A binder at this site has to cover a surface of mixed chemistry, where a helix presenting both charged and nonpolar side chains lies beside short strands. The target was an HTH MarR-type domain-containing protein from Actinomycetes, and the binder was an antibody Fv.

Target: MYKVTAPEETSEDRFFREFGGACAELRQAFARHVGMSAHRVQVLVRLRRGGETSHSDLRQALGVDGASVTRLVKELEAEGLAGRRLDPADNRYTLAALTPAGERLAADLERSHQEYQERLLDGVSTQEREAVLRVLRRVRANVTGQEKS

Starting Fv: VH: EVQLQESGPSLVKPSQTLSLTCSVTGDSVASGAWSWIRKFPGNKLEYMGYIWKREWTFYHPSLKSRISITRDTSKNQYYLQLNSVTTEDTATYYCAREPFDYWGQGTSVTVSS VL: DIVLTQSPATLSVTPGDSVSLSCRASQSIRSFLHWYQQKSHESPRLLIKYASTLASGIPSRFSGSGSGTDFTLSINSVETEDFGMYFCQQLFTDPSTFGGGTKLEIK

A model of the two together, with the target as the first chain:
């Protein structure tokens, strides 16, 4: 009987695993903190910031399939948090917008997110934040450069 | 200072249409959400609906077939129309600005033969 | 529709007493609850917005607390002008709804 051992992790592997893990953990933690799914929060915030928006624009902005966006918007409509109508300029498009109640919820979610971020950054200096920003910008630039080659 | 004032008839006969006006000063009815609320005898408050930007409206489901809320931005007024009234529509009617920081003084409406 | 249940229906007190009024929601409304005072022949007066924020011009003896389903309006040292009706209102979903009220009266 032999034991299966995990491959030794390089420092590069650890670096990117920490990125992915931190991002995933942050999204899940905030969703649990506010008691709703991450996509639901994203729809509410996107509609507050962008105003009346087509379902297709929501799909593109959120990177989710069309059935998921339609279901989320219908759920919000049933709760009185959003409304839907055909675009009067082009009946091929369905537009979504927040109700006054949805606006209040989205504003509250944005405030809660800001407060939550402040707590998550406790013990992280301005210098450390700027260093991380420089790293992230460089990595993103490297991705764009590799796509050209 | 935002002020709202209701006006309209104090007596309406059953089956007629109740029409009320809310006159607004200190703010524009073109922006924001503008509501109608009524208080029945016995102190029960009922939210009736609002008009919002781009003429979006919401009406309480129990009133949806009979209610209309509109506005006239040139007069800075918004309106309640309630069709086919009965004695159960007897109430004091208020206009209010969302999120309900400003209310009118209220107007008493009796529906009676 | 979200039902708001206020208790007690009537509260008889002497000026100087401290009191608490309850509003319970049939489902979570987070903190989207307003408290109002309404005296005879007057319109509702906003006291507390969003569960705990004192409205402009309201004396500090009024305070609000709670979230989710259970909310409390407290009046520290009731004054004679405080007698009247008190209502809660949820602004979480359409239709907005009101509680049945609590009458605060002199003992």
């Amino acid at each position: 009987m032999y034991k299966v051992t995990a491959p030794e992790e390089t420092s590069e592997d650890r670096f990117f695993r920490e990125f992915g893990g931190a991002c995933a953990e942050l999204r899940q933690a905030f969703a649990r903190h506010v008691g709703m799914s991450a996509h639901r929060v994203q729809v509410l915030v996107r509609l507050r910031r962008g105003g009346e928006t087509s379902h297709s624009d929501l799909r593109q902005a959120l990177g989710v399939d069309g059935a998921s966006v339609t279901r989320l918007v219908k759920e919000l409509e049933a709760e009185g948090l959003a409304g839907r109508r055909l675009d009067p300029a082009d009946n091929r498009y369905t537009l979504a917008a927040l109700t006054p109640a949805g606006e209040r919820l989205a504003a509250d979610l944005e405030r809660s997110h800001q407060e939550y971020q402040e707590r998550l950054l406790d013990g992280v200096s301005t210098q450390e934040r700027e260093a991380v920003l420089r790293v992230l910008r460089r990595v993103r630039a490297n991705v764009t450069g590799q796509e050209k080659s | 200072e935002v002020q709202l004032q209701e006006s309209g008839p104090s007596l309406v006969k059953p089956s007629q249409t109740l029409s009320l006006t809310c006159s607004v000063t200190g703010d524009s009815v073109a922006s924001g959400a503008w509501s109608w609320i009524r208080k029945f005898p016995g102190n029960k408050l009922e939210y009736m609906g609002y008009i919002w930007k781009r003429e979006w409206t919401f009406y309480h489901p129990s009133l949806k077939s009979r209610i209309s809320i509109t506005r006239d931005t040139s007069k800075n007024q918004y309106y309640l129309q309630l069709n086919s009234v009965t004695t159960e529509d007897t109430a004091t009617y208020y206009c209010a600005r969302e999120p309900f920081d400003y209310w009118g003084q209220g107007t008493s409406v009796t529906v009676s033969s | 529709d979200i039902v708001l249940t206020q208790s007690p229906a009537t509260l008889s007190v002497t000026p100087g007493d401290s009191v608490s009024l309850s509003c319970r929601a049939s489902q979570s409304i987070r903190s989207f609850l307003h408290w109002y005072q309404q005296k005879s022949h007057e319109s509702p007066r906003l006291l507390i917005k969003y569960a705990s924020t004192l409205a402009s011009g309201i004396p500090s003896r009024f305070s609000g607390s709670g979230s989710g389903t259970d909310f409390t309006l407290s009046i520290n040292s009731v004054e004679t002008e405080d007698f009247g009706m008190y209502f809660c209102q949820q602004l979480f979903t359409d239709p907005s709804t009101f509680g049945g009220g609590t009458k605060l009266e002199i003992k």

All structures and binding effects were computed rather than measured. Numbering is sequential along each chain, with binder residues labelled heavy or light.

Initially, heavy A33, Y50 and W52 surrounded target P100, while heavy W56 lay against the strands. Target R104 formed a salt bridge with heavy E98 and a hydrogen bond with the backbone of light L91.

In round one, heavy D101E likely made the binder neither tighter nor looser than the parent sequence, meaning the best design so far. Neither acid kept a steady contact with the target from this CDR-H3 position, so the extra methylene apparently had nothing to act on. The edit was dropped.

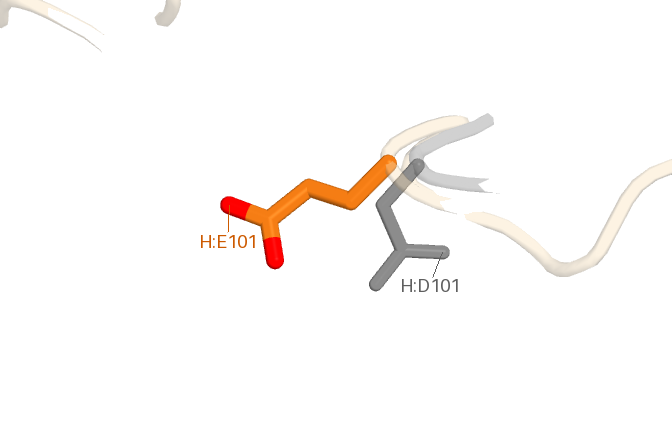
Heavy D101E, with the old side chain gray and the new one orange; target residues, blue in close-ups, are too distant to appear. Throughout, dashed lines are the polar contacts of just the one model drawn; the text counts only contacts that most of the models share.

Round two introduced heavy W52D, and predicted affinity rose. The CDR-H2 tryptophan had rested against target P100 and E103, whereas aspartate only grazed P100. Nearby, heavy R54 settled onto target A97, losing both its salt bridge to target E52 and its proximity to the like-charged target R85. Removing the bulky indole may have let the loop sit more comfortably. The edit was carried forward.

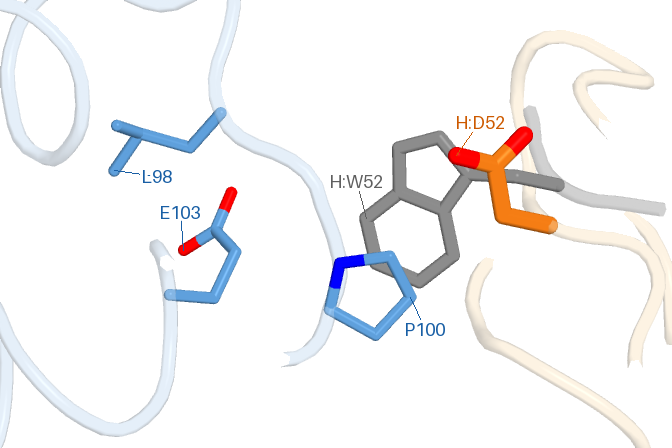
Heavy W52D beside target L98, P100 and E103.

With light F32V in round three, the modelled association seemed to improve. Phenylalanine in CDR-L1 had covered target R104, L105 and D108, and valine retained only D108. However, light S31 gained a hydrogen bond to target R111, light Y50 reached target A107, and heavy W56 reached target T99. The smaller side chain plausibly let other residues approach the target. It joined the parent sequence.

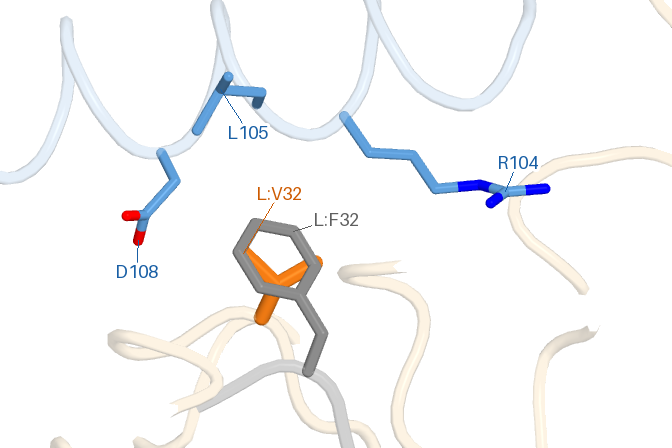
Light F32V with target R104, L105 and D108.

Predicted affinity after round four's heavy W56L and light S31Y was sharply reduced. The tryptophan had lain across target G83, A97 and T99, and the serine had hydrogen-bonded to target R111. The variant could not be placed reliably. Lost aromatic surface or crowding by tyrosine could have been responsible, but the effects were inseparable, and both edits were discarded.

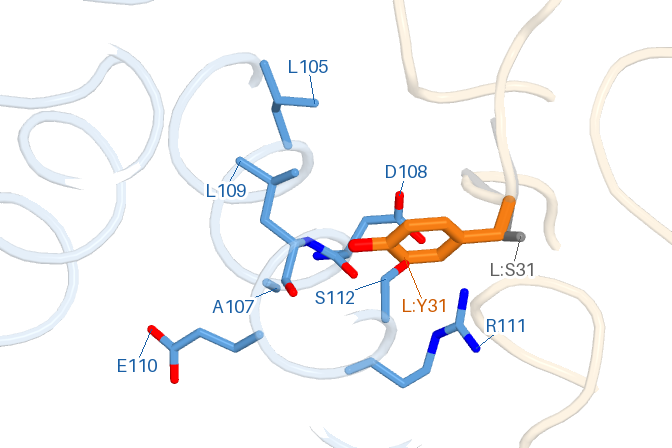
Light S31Y laid onto the earlier pose, with target L105, D108, R111 and neighbours.

According to the model, light D94N in round five probably lowered affinity a great deal. In the parent sequence, this CDR-L3 aspartate formed a salt bridge with target R104. Asparagine merely brushed target G80, A101 and R104. Because the two side chains are nearly the same size, the missing charge was the likeliest cause. Aspartate stayed.

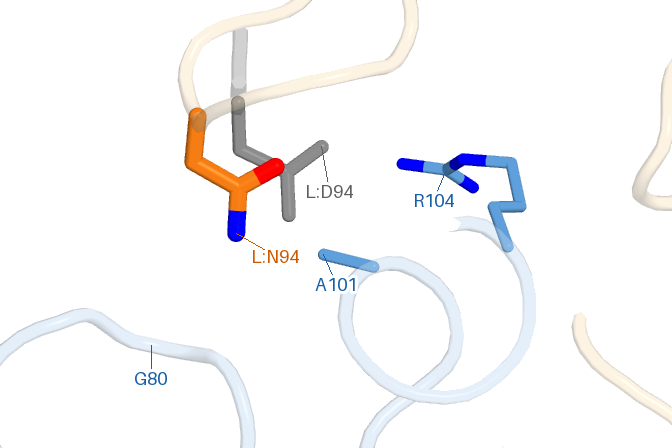
Light D94N near target G80, A101 and R104.

Round six's heavy R54T likely made a far looser binder in the model. Arginine had leaned on target A97, but threonine made no lasting contact, and heavy W56 also lost target A97 and T99. That spread suggested that the beta-branched residue had disturbed the seating of CDR-H2. The edit was not kept.

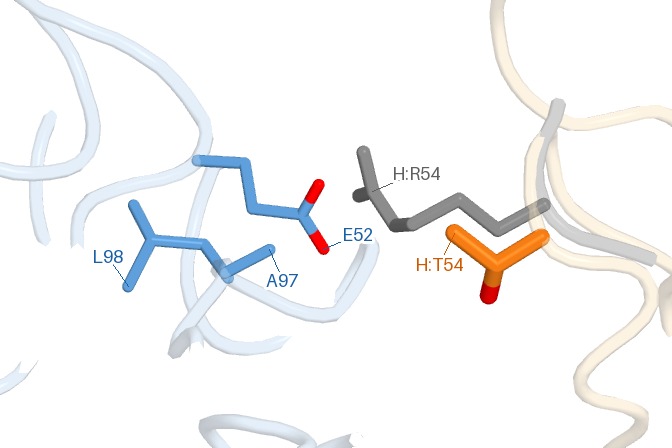
Heavy R54T with target E52, A97 and L98.

Round seven modified the binder through heavy Y50L, and computed affinity fell. Leucine still met target P100, as tyrosine had, but heavy A33 and D52 lost their contacts with that proline while heavy F58 gained target T99 and P100. A flat ring may have been better at positioning the proline among its neighbours. The parent sequence stood.

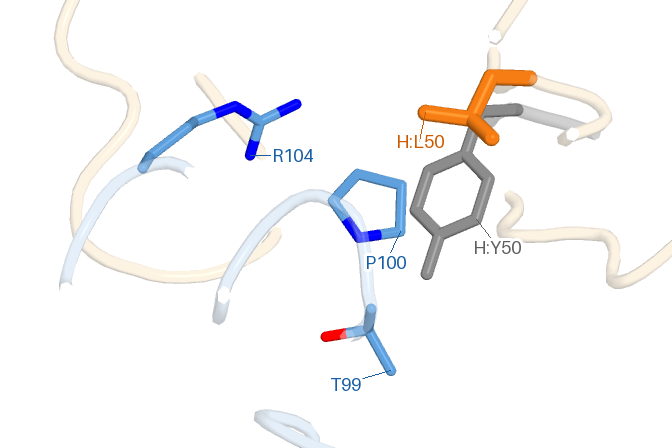
Heavy Y50L beside target T99, P100 and R104.

With light Y50P in round eight, the predicted association deteriorated badly. The CDR-L2 tyrosine had spanned target R104, A107 and D108, whereas proline held no steady contact. Light A51 picked up target R111, but heavy W56 lost target T99. Proline presumably lacked the reach to cover the helix and may also have constrained the loop. It was rejected.

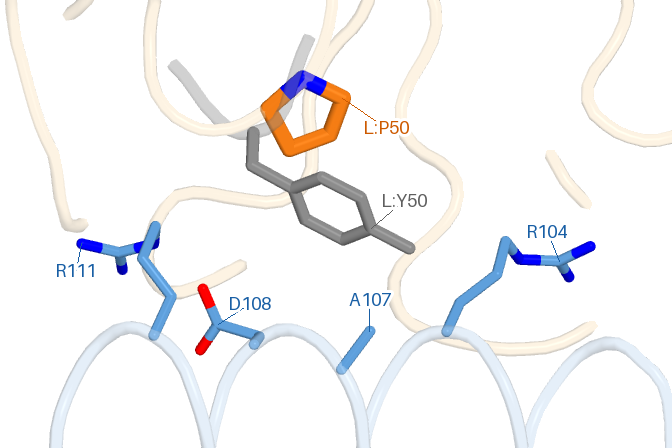
Light Y50P with target R104, A107, D108 and R111.

Expected affinity after round nine's heavy R54P and light Y50K was greatly reduced. The original residues had touched target A97 and the target helix, respectively, so both chains' footholds were altered at once. No dependable pose emerged to explain the loss or divide it between the edits. Neither was retained.

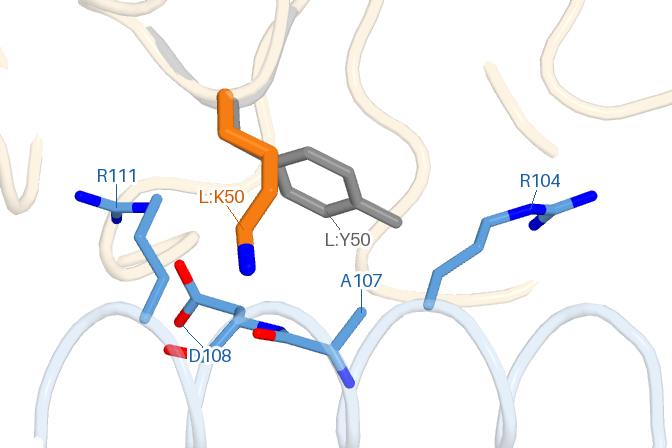
Light Y50K laid onto the earlier pose, with target R104, A107, D108 and R111.

Per the model, light F92L and light S96V in round ten probably boosted affinity. Phenylalanine had skimmed target L105, and leucine skimmed both A101 and L105. Valine lightly touched target R104, where serine had made no steady contact, while light Y50 lost its packing against that arginine. These small shifts did not clearly explain the gain or single out either CDR-L3 edit. Both entered the parent sequence.

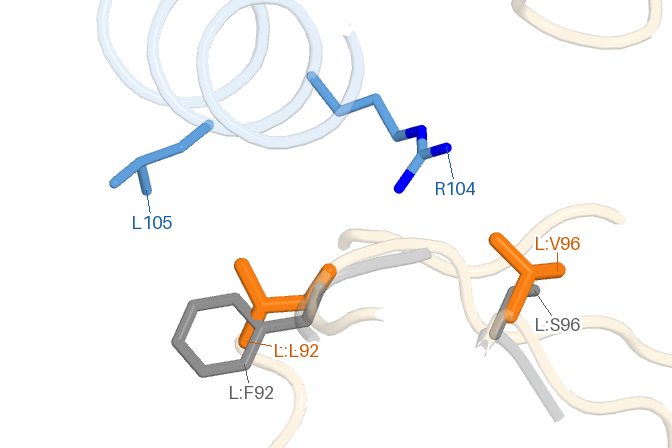
Light F92L and S96V near target R104 and L105.

Heavy R54N in round eleven left predicted binding neither tighter nor looser. By then, the arginine lay against target E52 and A97, with its salt bridge to E52 restored and target R85 again close. Asparagine only grazed E52 and A97, while light L92 settled against target L105. Lost attraction and relieved repulsion may have cancelled. Arginine thus looked dispensable here, although threonine had fared badly in an earlier parent sequence. The edit was not adopted.

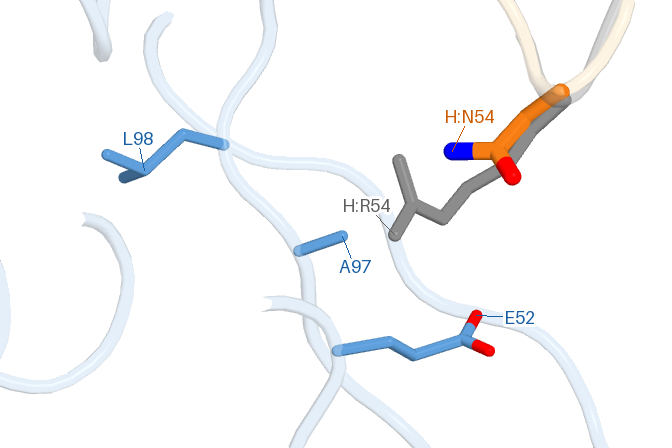
Heavy R54N with target E52, A97 and L98.

Round twelve brought light L91W and light V96G, and modelled affinity fell steeply. Tryptophan preserved leucine's packing and backbone hydrogen bond with target R104, while glycine gave up valine's faint contact there. The contacts hardly accounted for so large a loss. Crowding by the indole or a more flexible CDR-L3 were possibilities, and both edits were dropped.

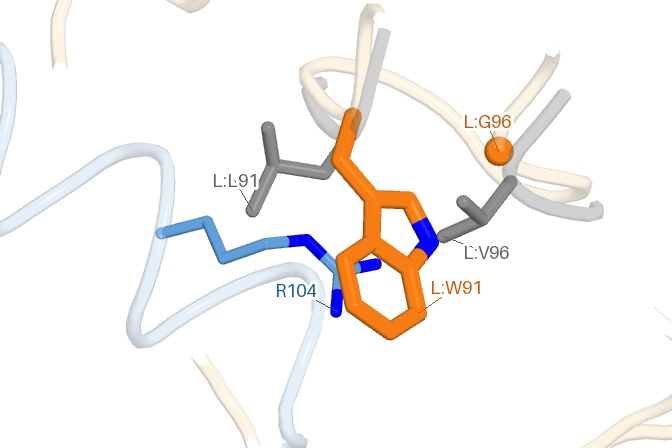
Light L91W and V96G beside target R104.

With light R30T in round thirteen, the computed association seemed to weaken. Arginine had reached from CDR-L1 to hydrogen-bond with the backbone of target V34. Threonine, probably too short to bridge that distance, made only glancing contact with target D108. Arginine was kept.

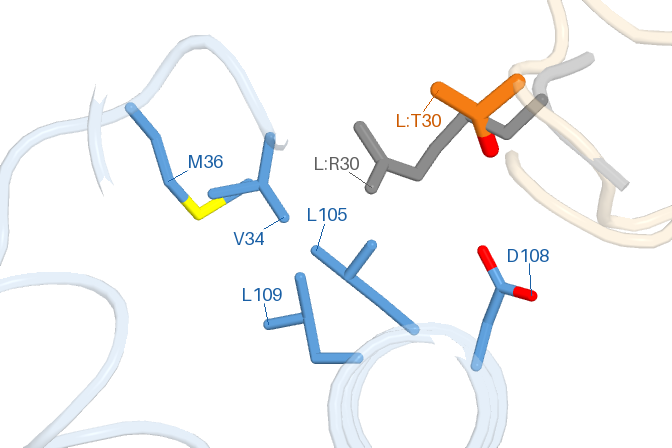
Light R30T with target V34, M36, L105, D108 and L109.

Predicted affinity after round fourteen's heavy Y50H and light L92I was essentially unchanged. Histidine took over tyrosine's contact with target P100, while isoleucine kept a slight touch on target A101 and lost L105. This fitted a preference for a ring beside the proline, although the paired edits could have offset each other. Neither was carried forward.

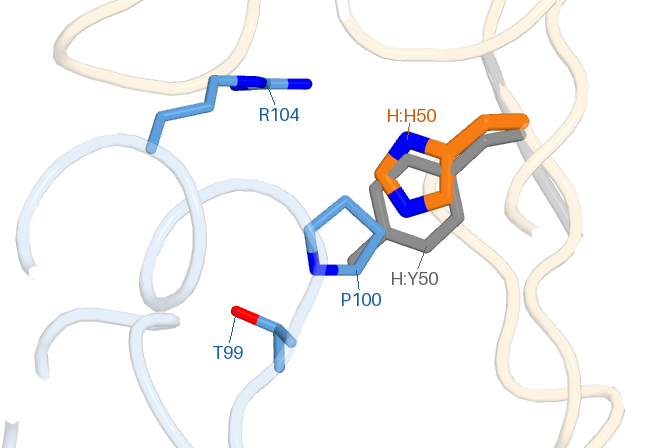
Heavy Y50H near target T99, P100 and R104.

In the model, round fifteen's light S31A probably did not alter affinity. The serine no longer held its earlier hydrogen bond, and both it and alanine only brushed target D108 and R111. The hydroxyl therefore seemed to contribute little at this stage. The parent sequence was unchanged.

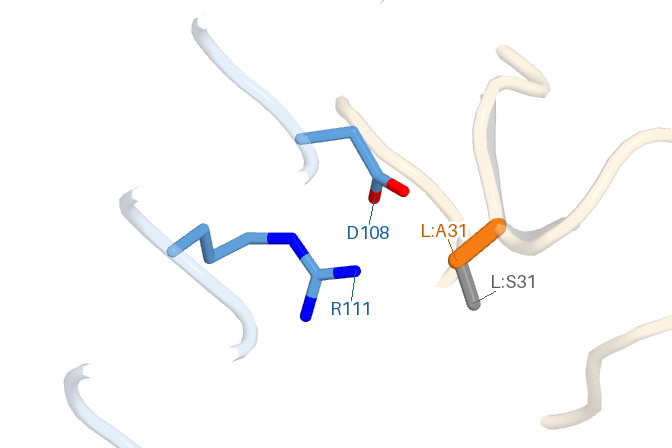
Light S31A beside target D108 and R111.

Light Y50E in round sixteen was predicted to make a looser binder than the parent sequence. Tyrosine had rested on target D108 and R111. Glutamate kept contact with R111 and formed a salt bridge to it, but also placed negative charge near D108. Repulsion and the lost ring plausibly outweighed the new bridge, even though light R30 gained contact with target D108. The edit was discarded.

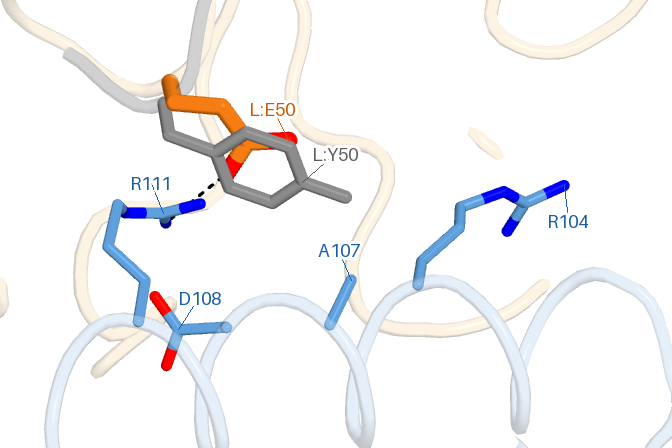
Light Y50E with target R104, A107, D108 and R111.

The best design overall came from round ten and carried heavy W52D with light F32V, F92L and S96V. Its predicted binding was far better than that of the starting Fv, with moderate confidence in the modelled interface.

Final Fv: VH: EVQLQESGPSLVKPSQTLSLTCSVTGDSVASGAWSWIRKFPGNKLEYMGYIDKREWTFYHPSLKSRISITRDTSKNQYYLQLNSVTTEDTATYYCAREPFDYWGQGTSVTVSS VL: DIVLTQSPATLSVTPGDSVSLSCRASQSIRSVLHWYQQKSHESPRLLIKYASTLASGIPSRFSGSGSGTDFTLSINSVETEDFGMYFCQQLLTDPVTFGGGTKLEIK

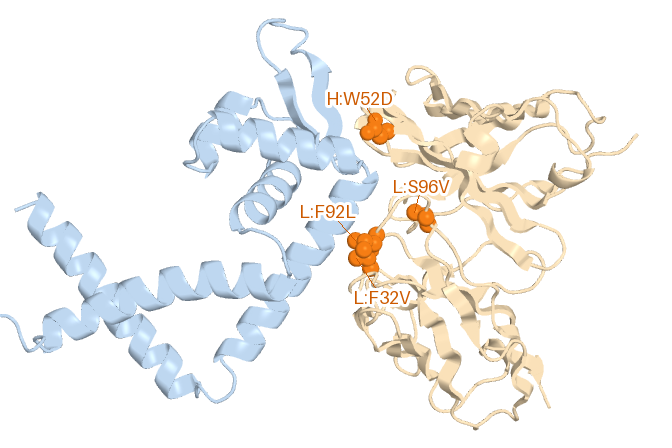
The final complex, with the target pale blue, the binder pale orange and side chains differing from the start as orange spheres.

Overall, the predictions favored a binder built around target P100 and R104. Heavy A33, Y50, D52 and E98 enclosed the proline, with a ring apparently preferred at heavy 50. The arginine was held by light L91 and two acids, heavy E98 and light D94, and neutralizing the latter was very costly. Farther out, the favored design had a long hydrogen-bond donor at light 30, tyrosine across the helix at light 50, and tryptophan over the strands at heavy 56, although that tryptophan was never edited alone.

Smaller residues were favored over the aromatics at heavy 52 and light 32, as was the leucine and valine pair at light 92 and 96. Light 31 tolerated alanine, and heavy 54 tolerated asparagine. The predictions argued against threonine at heavy 54 or light 30, leucine at heavy 50, proline or glutamate at light 50, and tryptophan at light 91 combined with glycine at light 96.